Minibinder substitutions against Endonuclease III

Target, Endonuclease III: MLQLPRRERGRRRLPQEAEAALQPLTVAKPHGRESQAKRAARARTVLAGLRHEYPQAECALLHRDPLQLLVATILSAQCTDERVNMVTPPLFRKYPDAAAFATADFAELGEVIHSTGFFNAKARHIIGACKAIIERHAGEVPRTLDALVALPGVGRKTASVVLGVAWGLVEGVVVDTHVHRLTRRLGLSHGNGPEAVERDLMALLPQGDWIEWSDRLIWHGRRVCDARRPRCSACFAEGICPQVDVTRRAQV

Starting minibinder: MRFLDREEIEREARRVLRENPRYRPVAEDTLEEVIFDVDFSENGMYTPEDVRQMIEAFARYRFGID

Modelled complex:
């Protein structure tokens, strides 16, 4: 998980290019006849706003190789990048490669990573993933999404971070619960389930934007566009968002 | 030690959140984050205590609830 920006109140001014797209317009609800060009333009405007609101684009997790990145990404679950970075330098000195992690003592590893939270699960996943890397991948972190998600405790989000950061490989748009919810609310996909939404986003966004879309939308979904009561009056996109399926809004 | 499947993890998370009133204001957001961490860990190995610890970690770091 990349470092999350500090939460701020109120609406923000959008970048100049996004500001033009957000001039006072009647918010139109998307319907089955909305053109792909209109959806793509909305997506581009939203992404520009997301970049302004969440300017951090680079991975903040300290690492020297793909294995260290994989371990750091596992540790980053429900933990700040700052906290992970405090833990990982001594951790990687103690466990310099997959073989070292694969044979680590569970309780000892847990103590080293203790301050990152739910450290028993994290330790179990690190050991299991590294055992699988030794047994099935000759001690090297695999370079495909399918191989990565087959590792114990490694899901699509972790795998996509590793592929993108370590090797610049982008195999799709990560569609978690936040991305699914916000993409639907923004009227950019009416697909059912992560695969359908991913397909729609890949058709709307240039490949170079796919990682950034997911990362920034997740931050936005956690801070503003909440599942139960989205804070639409504090959202930079309120003027262009059709608010599909939004029935209740938070008072900000 | 027994590991929960995906449905059991969600059920356990809902139980912990329901039974602890201090989490009530953040229960849906916390559940979503637990499921986020689990949904893409197809081979994840979670015990009931791990689920409790995940809830505690999220509530503390996102909402300041101990």
């Amino acid at each position: 998980m990349l470092q999350l920006p500090r939460r701020e109140r109120g609406r923000r001014r959008l970048p100049q290019e996004a500001e033009a797209a957000l001039q006072p317009l009647t918010v139109a609800k998307p319907h089955g006849r909305e053109s792909q060009a209109k959806r793509a333009a909305r997506a581009r405007t939203v992404l520009a706003g997301l970049r302004h609101e969440y300017p951090q684009a680079e991975c903040a997790l300290l690492h020297r190789d793909p294995l260290q990145l994989l371990v750091a990404t596992i540790l980053s679950a429900q933990c700040t990048d700052e906290r992970v970075n405090m833990v990982t330098p001594p951790l990687f000195r103690k466990y310099p490669d997959a073989a070292a992690f694969a044979t680590a003592d569970f309780a000892e590893l847990g103590e080293v990573i203790h301050s990152t939270g739910f450290f028993n699960a994290k330790a179990r996943h690190i050991i299991g993933a590294c055992k699988a890397i030794i047994e099935r991948h000759a001690g090297e972190v695999p370079r495909t999404l399918d191989a990565l998600v087959a590792l114990p405790g490694v899901g699509r989000k972790t795998a996509s971070v590793v592929l993108g950061v370590a090797w610049g490989l982008v195999e799709g748009v990560v569609v978690d619960t936040h991305v699914h919810r916000l993409t639907r609310r923004l009227g950019l996909s009416h697909g059912n389930g992560p695969e359908a939404v991913e397909r729609d986003l890949m058709a709307l966004l240039p490949q170079g934007d796919w990682i950034e879309w997911s990362d920034r939308l997740i931050w936005h979904g956690r801070r503003v566009c909440d599942a139960r009561r989205p804070r639409c009056s504090a959202c930079f996109a309120e003027g262009i968002c059709p608010q599909v399926d939004v029935t209740r809004r938070a008072q900000v | 030690m027994r590991f929960l499947d995906r449905e059991e993890i969600e059920r356990e998370a809902r139980r912990v959140l329901r039974e602890n009133p201090r989490y009530r204001p953040v229960a849906e957001d916390t559940l979503e984050e637990v499921i986020f961490d689990v949904d893409f860990s197809e081979n994840g190995m979670y015990t009931p205590e791990d689920v409790r610890q995940m809830i505690e970690a999220f509530a503390r770091y996102r909402f300041g609830i101990d």

All structures and effects on binding described here were inferred by computation, and none was measured.

The first design combined F3G, F36Y, D37S and F40V, and ranked lower than the starting binder, which remained the incumbent. Originally, binder F3 had rested on target R124, while on helix 2, F36 lay against target D176 and I218, D37 hydrogen-bonded to target Q78, and F40 met target V175. The variant could not be placed reliably. Lost aromatic bulk may have mattered, but no single substitution could be blamed.

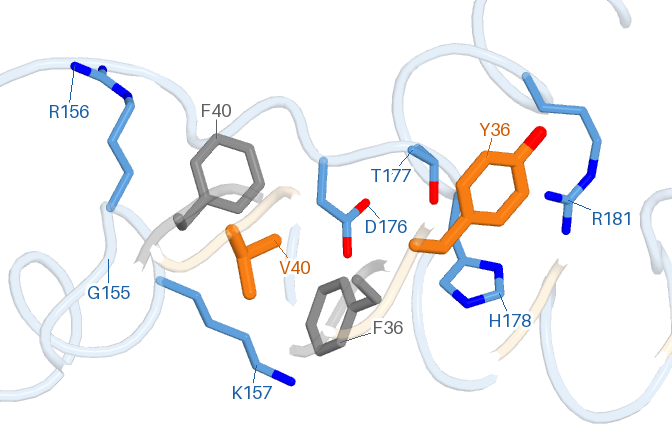
F36Y and F40V near target G155, R156 and D176, with old side chains gray, new ones orange and target residues blue. Each close-up shows one of several predicted models, with close polar atoms joined by dashes; only those that persist from model to model count as bonds in the text.

S41Q, in the loop after binder helix 2, was computed to be favorable and was carried forward. The serine had sat against target G153, whereas the longer glutamine only grazed target V154 and G155. Such light contacts did not explain the gain.

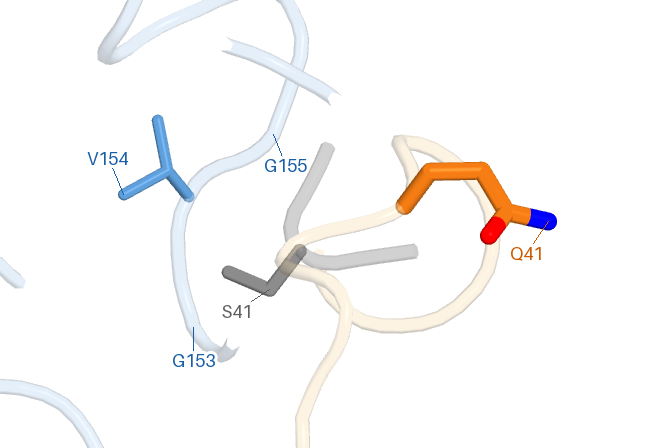
S41Q beside target G153, V154 and G155.

With M45E, A57S, F58Y and D66R, the binder ranked worse than the incumbent. Loop residue 45 kept its backbone hydrogen bonds to target R124 and H125 but stopped packing against them, suggesting that glutamate replaced methionine's nonpolar surface poorly. Binder S57 only brushed target F118, where alanine had packed. Position 58 still met target Q78, and position 66 had no stable contact either way.

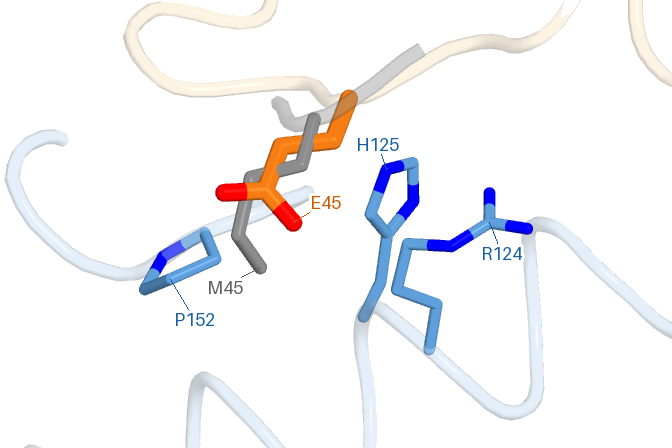
M45E with target R124, H125 and P152.

A design carrying F3Y, E42D, N43G and D50G ranked far lower. In the incumbent, loop residue N43 hydrogen-bonded to the target backbone at V149 and G153, and D50 formed a salt bridge with target R124, which F3 also touched. Binder E42 had no steady partner. No trustworthy binding arrangement emerged, plausibly because the glycines removed anchoring side chains and loosened the loop and helix 3.

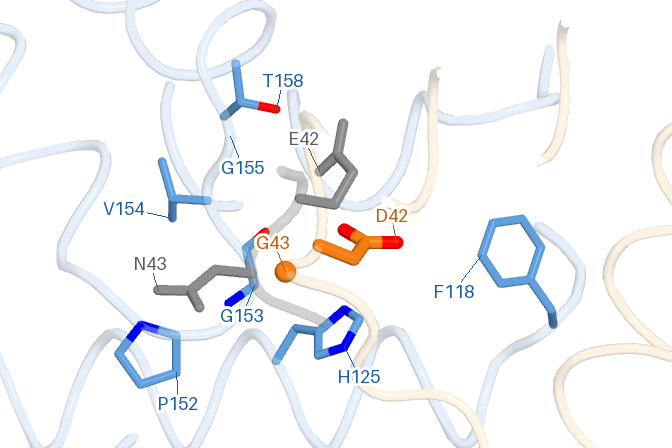
N43G and E42D, laid onto the earlier design's pose, near target P152, G153 and V154.

Q53E alone was predicted to bind more weakly and was not kept. Both glutamine and glutamate at this helix 3 position leaned on target F118, but binder A57, a turn along the helix, lost its contact with that ring. In this setting, the new charge apparently gained no polar partner to offset the loss.

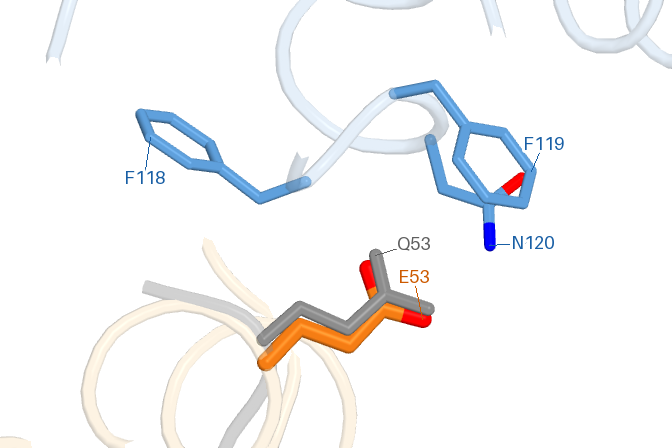
Q53E beside target F118, F119 and N120.

The combination of T30F, M45I, Q53E and A57S ranked higher and became the incumbent. Binder E53 now hydrogen-bonded to the backbone of target F118 and F119 and packed against both, while S57 settled against target G117 and F118 and bonded to the F118 backbone. I45 offered nonpolar packing to target R124 and P152, and F30 only skimmed target F118. Binder D37 lost its hydrogen bond to target Q78, and F40 its contact with target D176.

Q53E and A57S had each appeared in a lower-ranked design without these backbone bonds. They may have helped seat each other, although their share of the gain could not be separated from that of M45I or T30F.

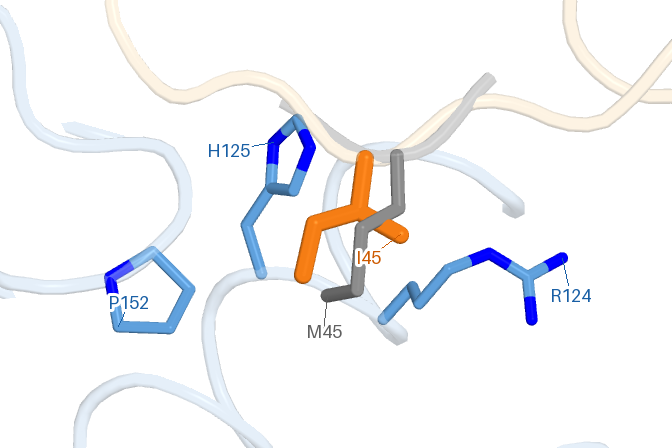
M45I with target R124, H125 and P152.

D50S with S57G was computed to be strongly unfavorable. Binder D50 had packed against target N120 and A121 while pairing with R124, and S57 had fitted against target G117 and F118. The variant's placement was uncertain. Serine lacks the charge for a salt bridge and glycine has no hydroxyl, so either change could have unseated helix 3.

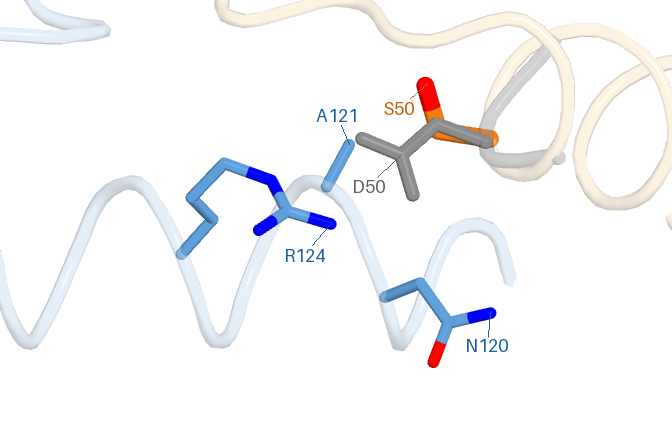
D50S, laid onto the earlier design's pose, near target N120, A121 and R124.

E28F, D37E, D39V and E49T together ranked about level with the incumbent, which stayed. Binder F28 still touched target R228 but gave up the salt bridge, while E37 gained one with target R222 and remained near the like charge of target D176. Neither V39 nor T49 held a steady contact. Binder E42 gained a hydrogen bond to the target backbone at G155 as S57 lost its bond at F118, so gains and losses may have cancelled.

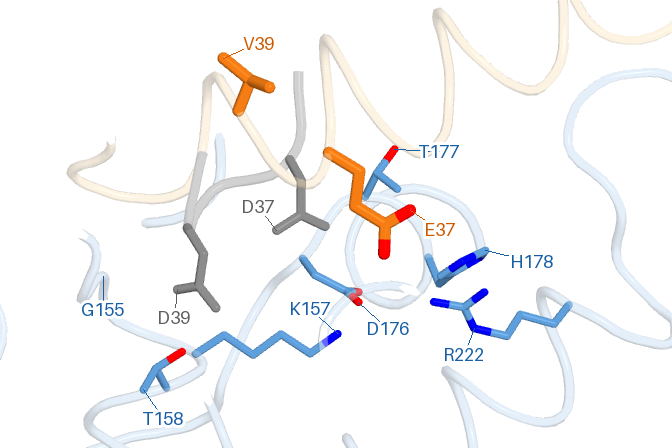
D37E and D39V near target G155, D176, T177 and R222.

The single substitution S57L ranked far worse. The small serine had nestled against target G117 and F118, hydrogen-bonding to the backbone, and with leucine no dependable complex was predicted. A bulky branched side chain probably could not fit so close to the target's main chain, and it offered no hydroxyl.

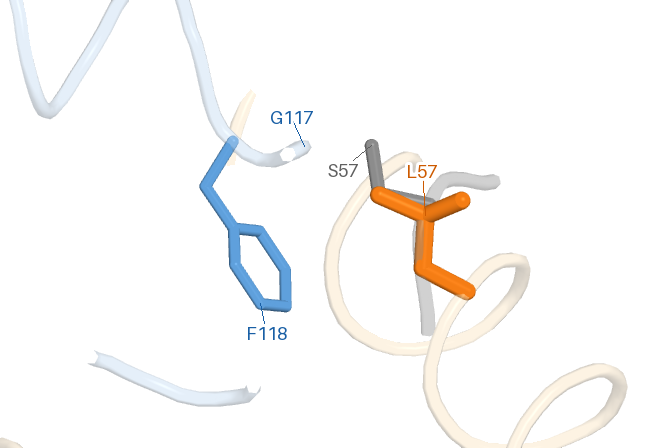
S57L against target G117 and F118.

E33D and Y61M gave a design predicted to bind more tightly, and both were carried forward. On binder helix 3, M61 reached target T116 as well as G117, which tyrosine had already contacted, perhaps because a flexible side chain followed that surface better. Position 33 touched the target only lightly before and after. Binder F36 also gained packing against target H180 and P194, though neither substitution could be credited separately.

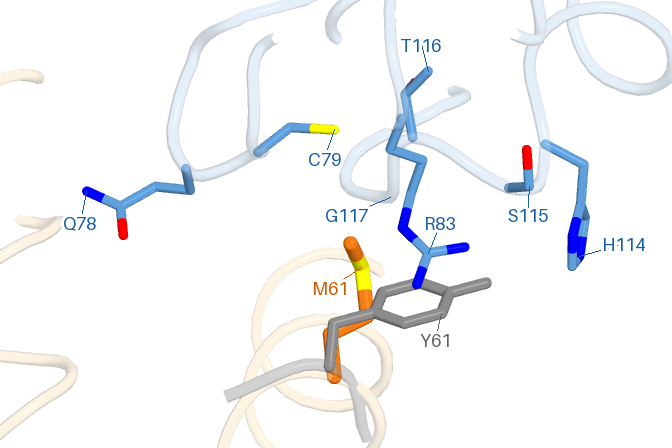
Y61M near target Q78, S115, T116 and G117.

Pairing D50Y with M61I produced a much lower ranking. The variant had no reliable position on the target, leaving only the old contacts to interpret. Tyrosine removed the charge that had paired with target R124 and added bulk beside N120 and A121. Isoleucine, branched near its backbone, may also have been unable to follow target T116 and G117 as methionine had.

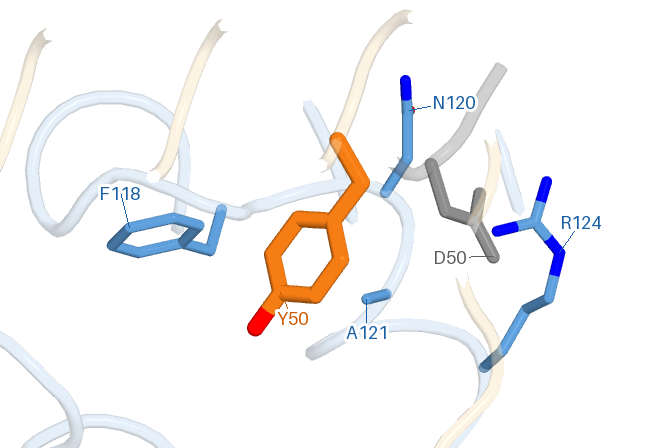
D50Y with target F118, N120, A121 and R124.

E53R was predicted to bind much more weakly. The glutamate's hydrogen bonds to the backbone of target F118 and F119 disappeared, and arginine made only glancing contact with F119 and N120. Binder D50 also lost its packing on target A121, and S57 its hold on target G117 and the F118 backbone. Backbone NH groups need an acceptor, which may explain why arginine, a donor, served so poorly.

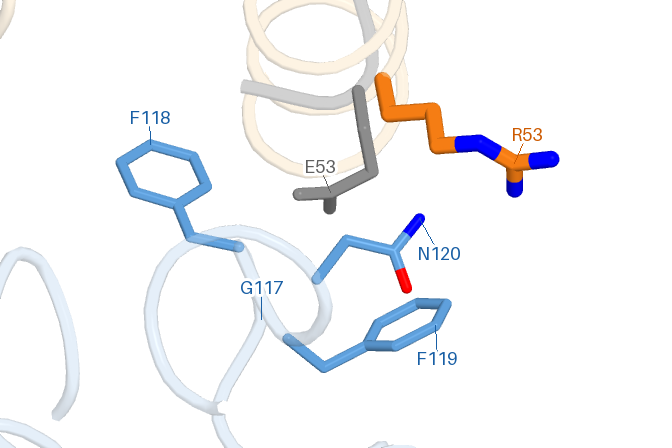
E53R beside target G117, F118, F119 and N120.

The design with V34E and R62E ranked far below the incumbent. Binder V34 had packed against target Q78 and F118, whereas E34 scarcely reached Q78, and the hydrogen bond from binder R62 to Q78 was lost. The binder shifted, gaining a salt bridge from D33 to target R181 but pulling F36 off target D176, H180 and P194. Placing a charge beside the target's F118 ring was one plausible cause.

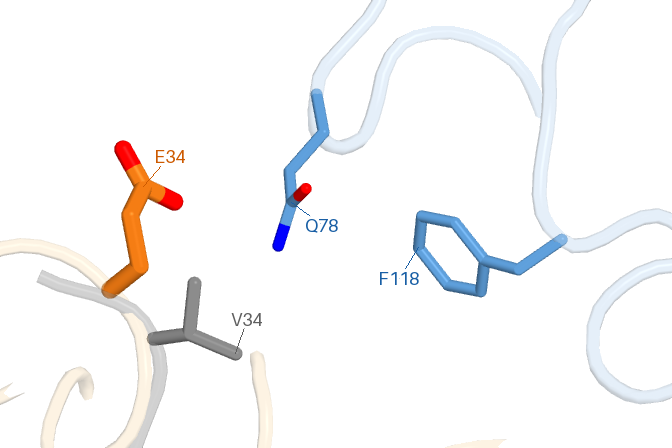
V34E near target Q78 and F118.

R62Q left the ranking essentially unchanged and was not adopted. Arginine had hydrogen-bonded to target Q78, and glutamine bonded to that residue's backbone, while binder E32 lost its backbone bond to target T177. A positive charge at binder position 62 therefore seemed dispensable when a hydrogen bond remained.

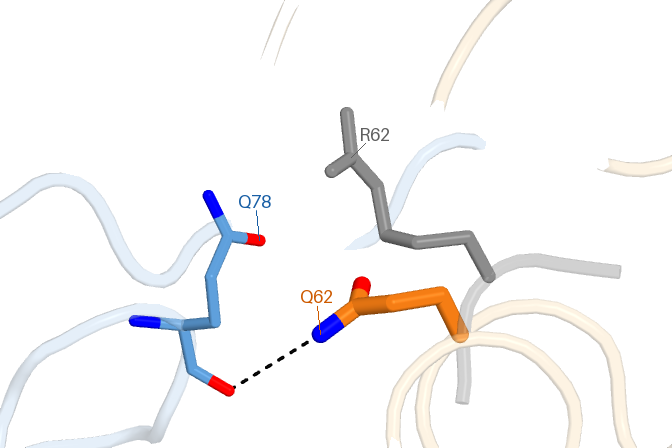
R62Q beside target Q78.

Together, F36L and D37R were computed to be highly unfavorable. Binder L36 retained contact with target T177, H180 and P194 but not D176, and R37 merely brushed target A77 and Q78 without forming a salt bridge. Farther away, binder S57 lost its packing on target G117 and its bond to F118. The changes on helix 2 seemed to disturb helix 3, though either could have been responsible.

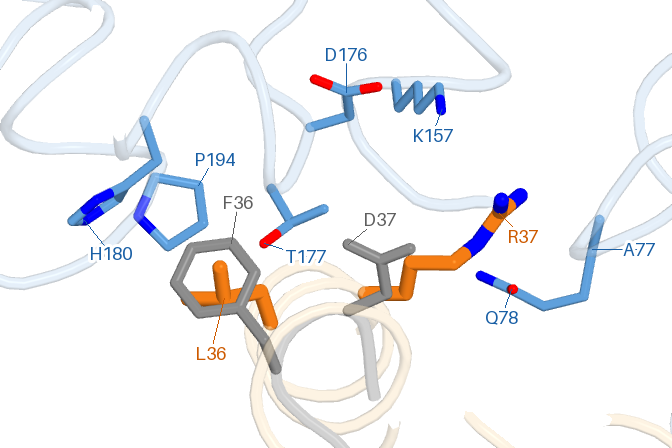
F36L and D37R near target Q78, D176, T177, H180 and P194.

N43D ranked far worse than the incumbent. Asparagine had hydrogen-bonded to the target backbone at V149, alongside a main-chain bond to G153, whereas aspartate kept no stable contact. The binder moved, and its F36 left target D176 and H180. The two side chains are similar in shape, so the likely cause was replacing an amide donor with a carboxylate, which cannot donate to a backbone carbonyl.

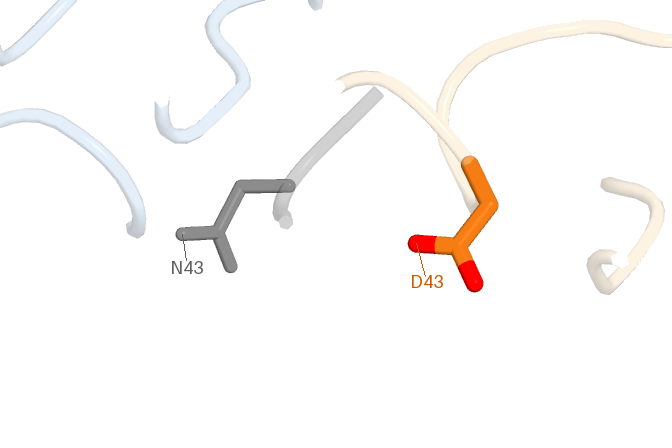
N43D, with the old binder laid onto the new pose and no target residue close enough to draw.

The best design overall was the incumbent established by E33D and Y61M, which also carried T30F, S41Q, M45I, Q53E and A57S. It ranked far higher than the starting binder, and its interface was predicted with confidence.

Final minibinder: MRFLDREEIEREARRVLRENPRYRPVAEDFLEDVIFDVDFQENGIYTPEDVREMIESFARMRFGID

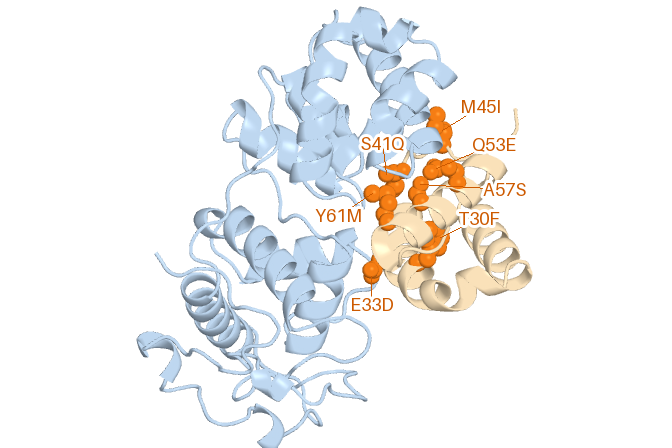
The whole final complex, with the target pale blue, the binder pale orange and side chains that differ from the start as orange spheres.

The predictions favored a binder whose helix 3 fitted closely along target T116 to R124. That meant aspartate at binder position 50 to pair with target R124, glutamate at 53 together with a small serine at 57 to bond to the backbone around target F118, and flexible methionine at 61. Nonpolar binder residues V34, M54 and F58 packed around target F118. In the binder loop, the preferred residues were asparagine at 43, glutamine at 41 and a nonpolar side chain at 45. Phenylalanine at 36 covered target D176, T177, H180 and P194, while either arginine or glutamine served at 62.

The clearest things to avoid, each tested alone, were a negative charge at binder position 43, a positive charge at 53 and bulk at 57. Glutamate at 53 was also computed to be unfavorable without its accompanying substitutions. Replacing D50 or F36, or putting glutamate at 34 or 45, appeared only in lower-ranked combinations, so those warnings were less certain.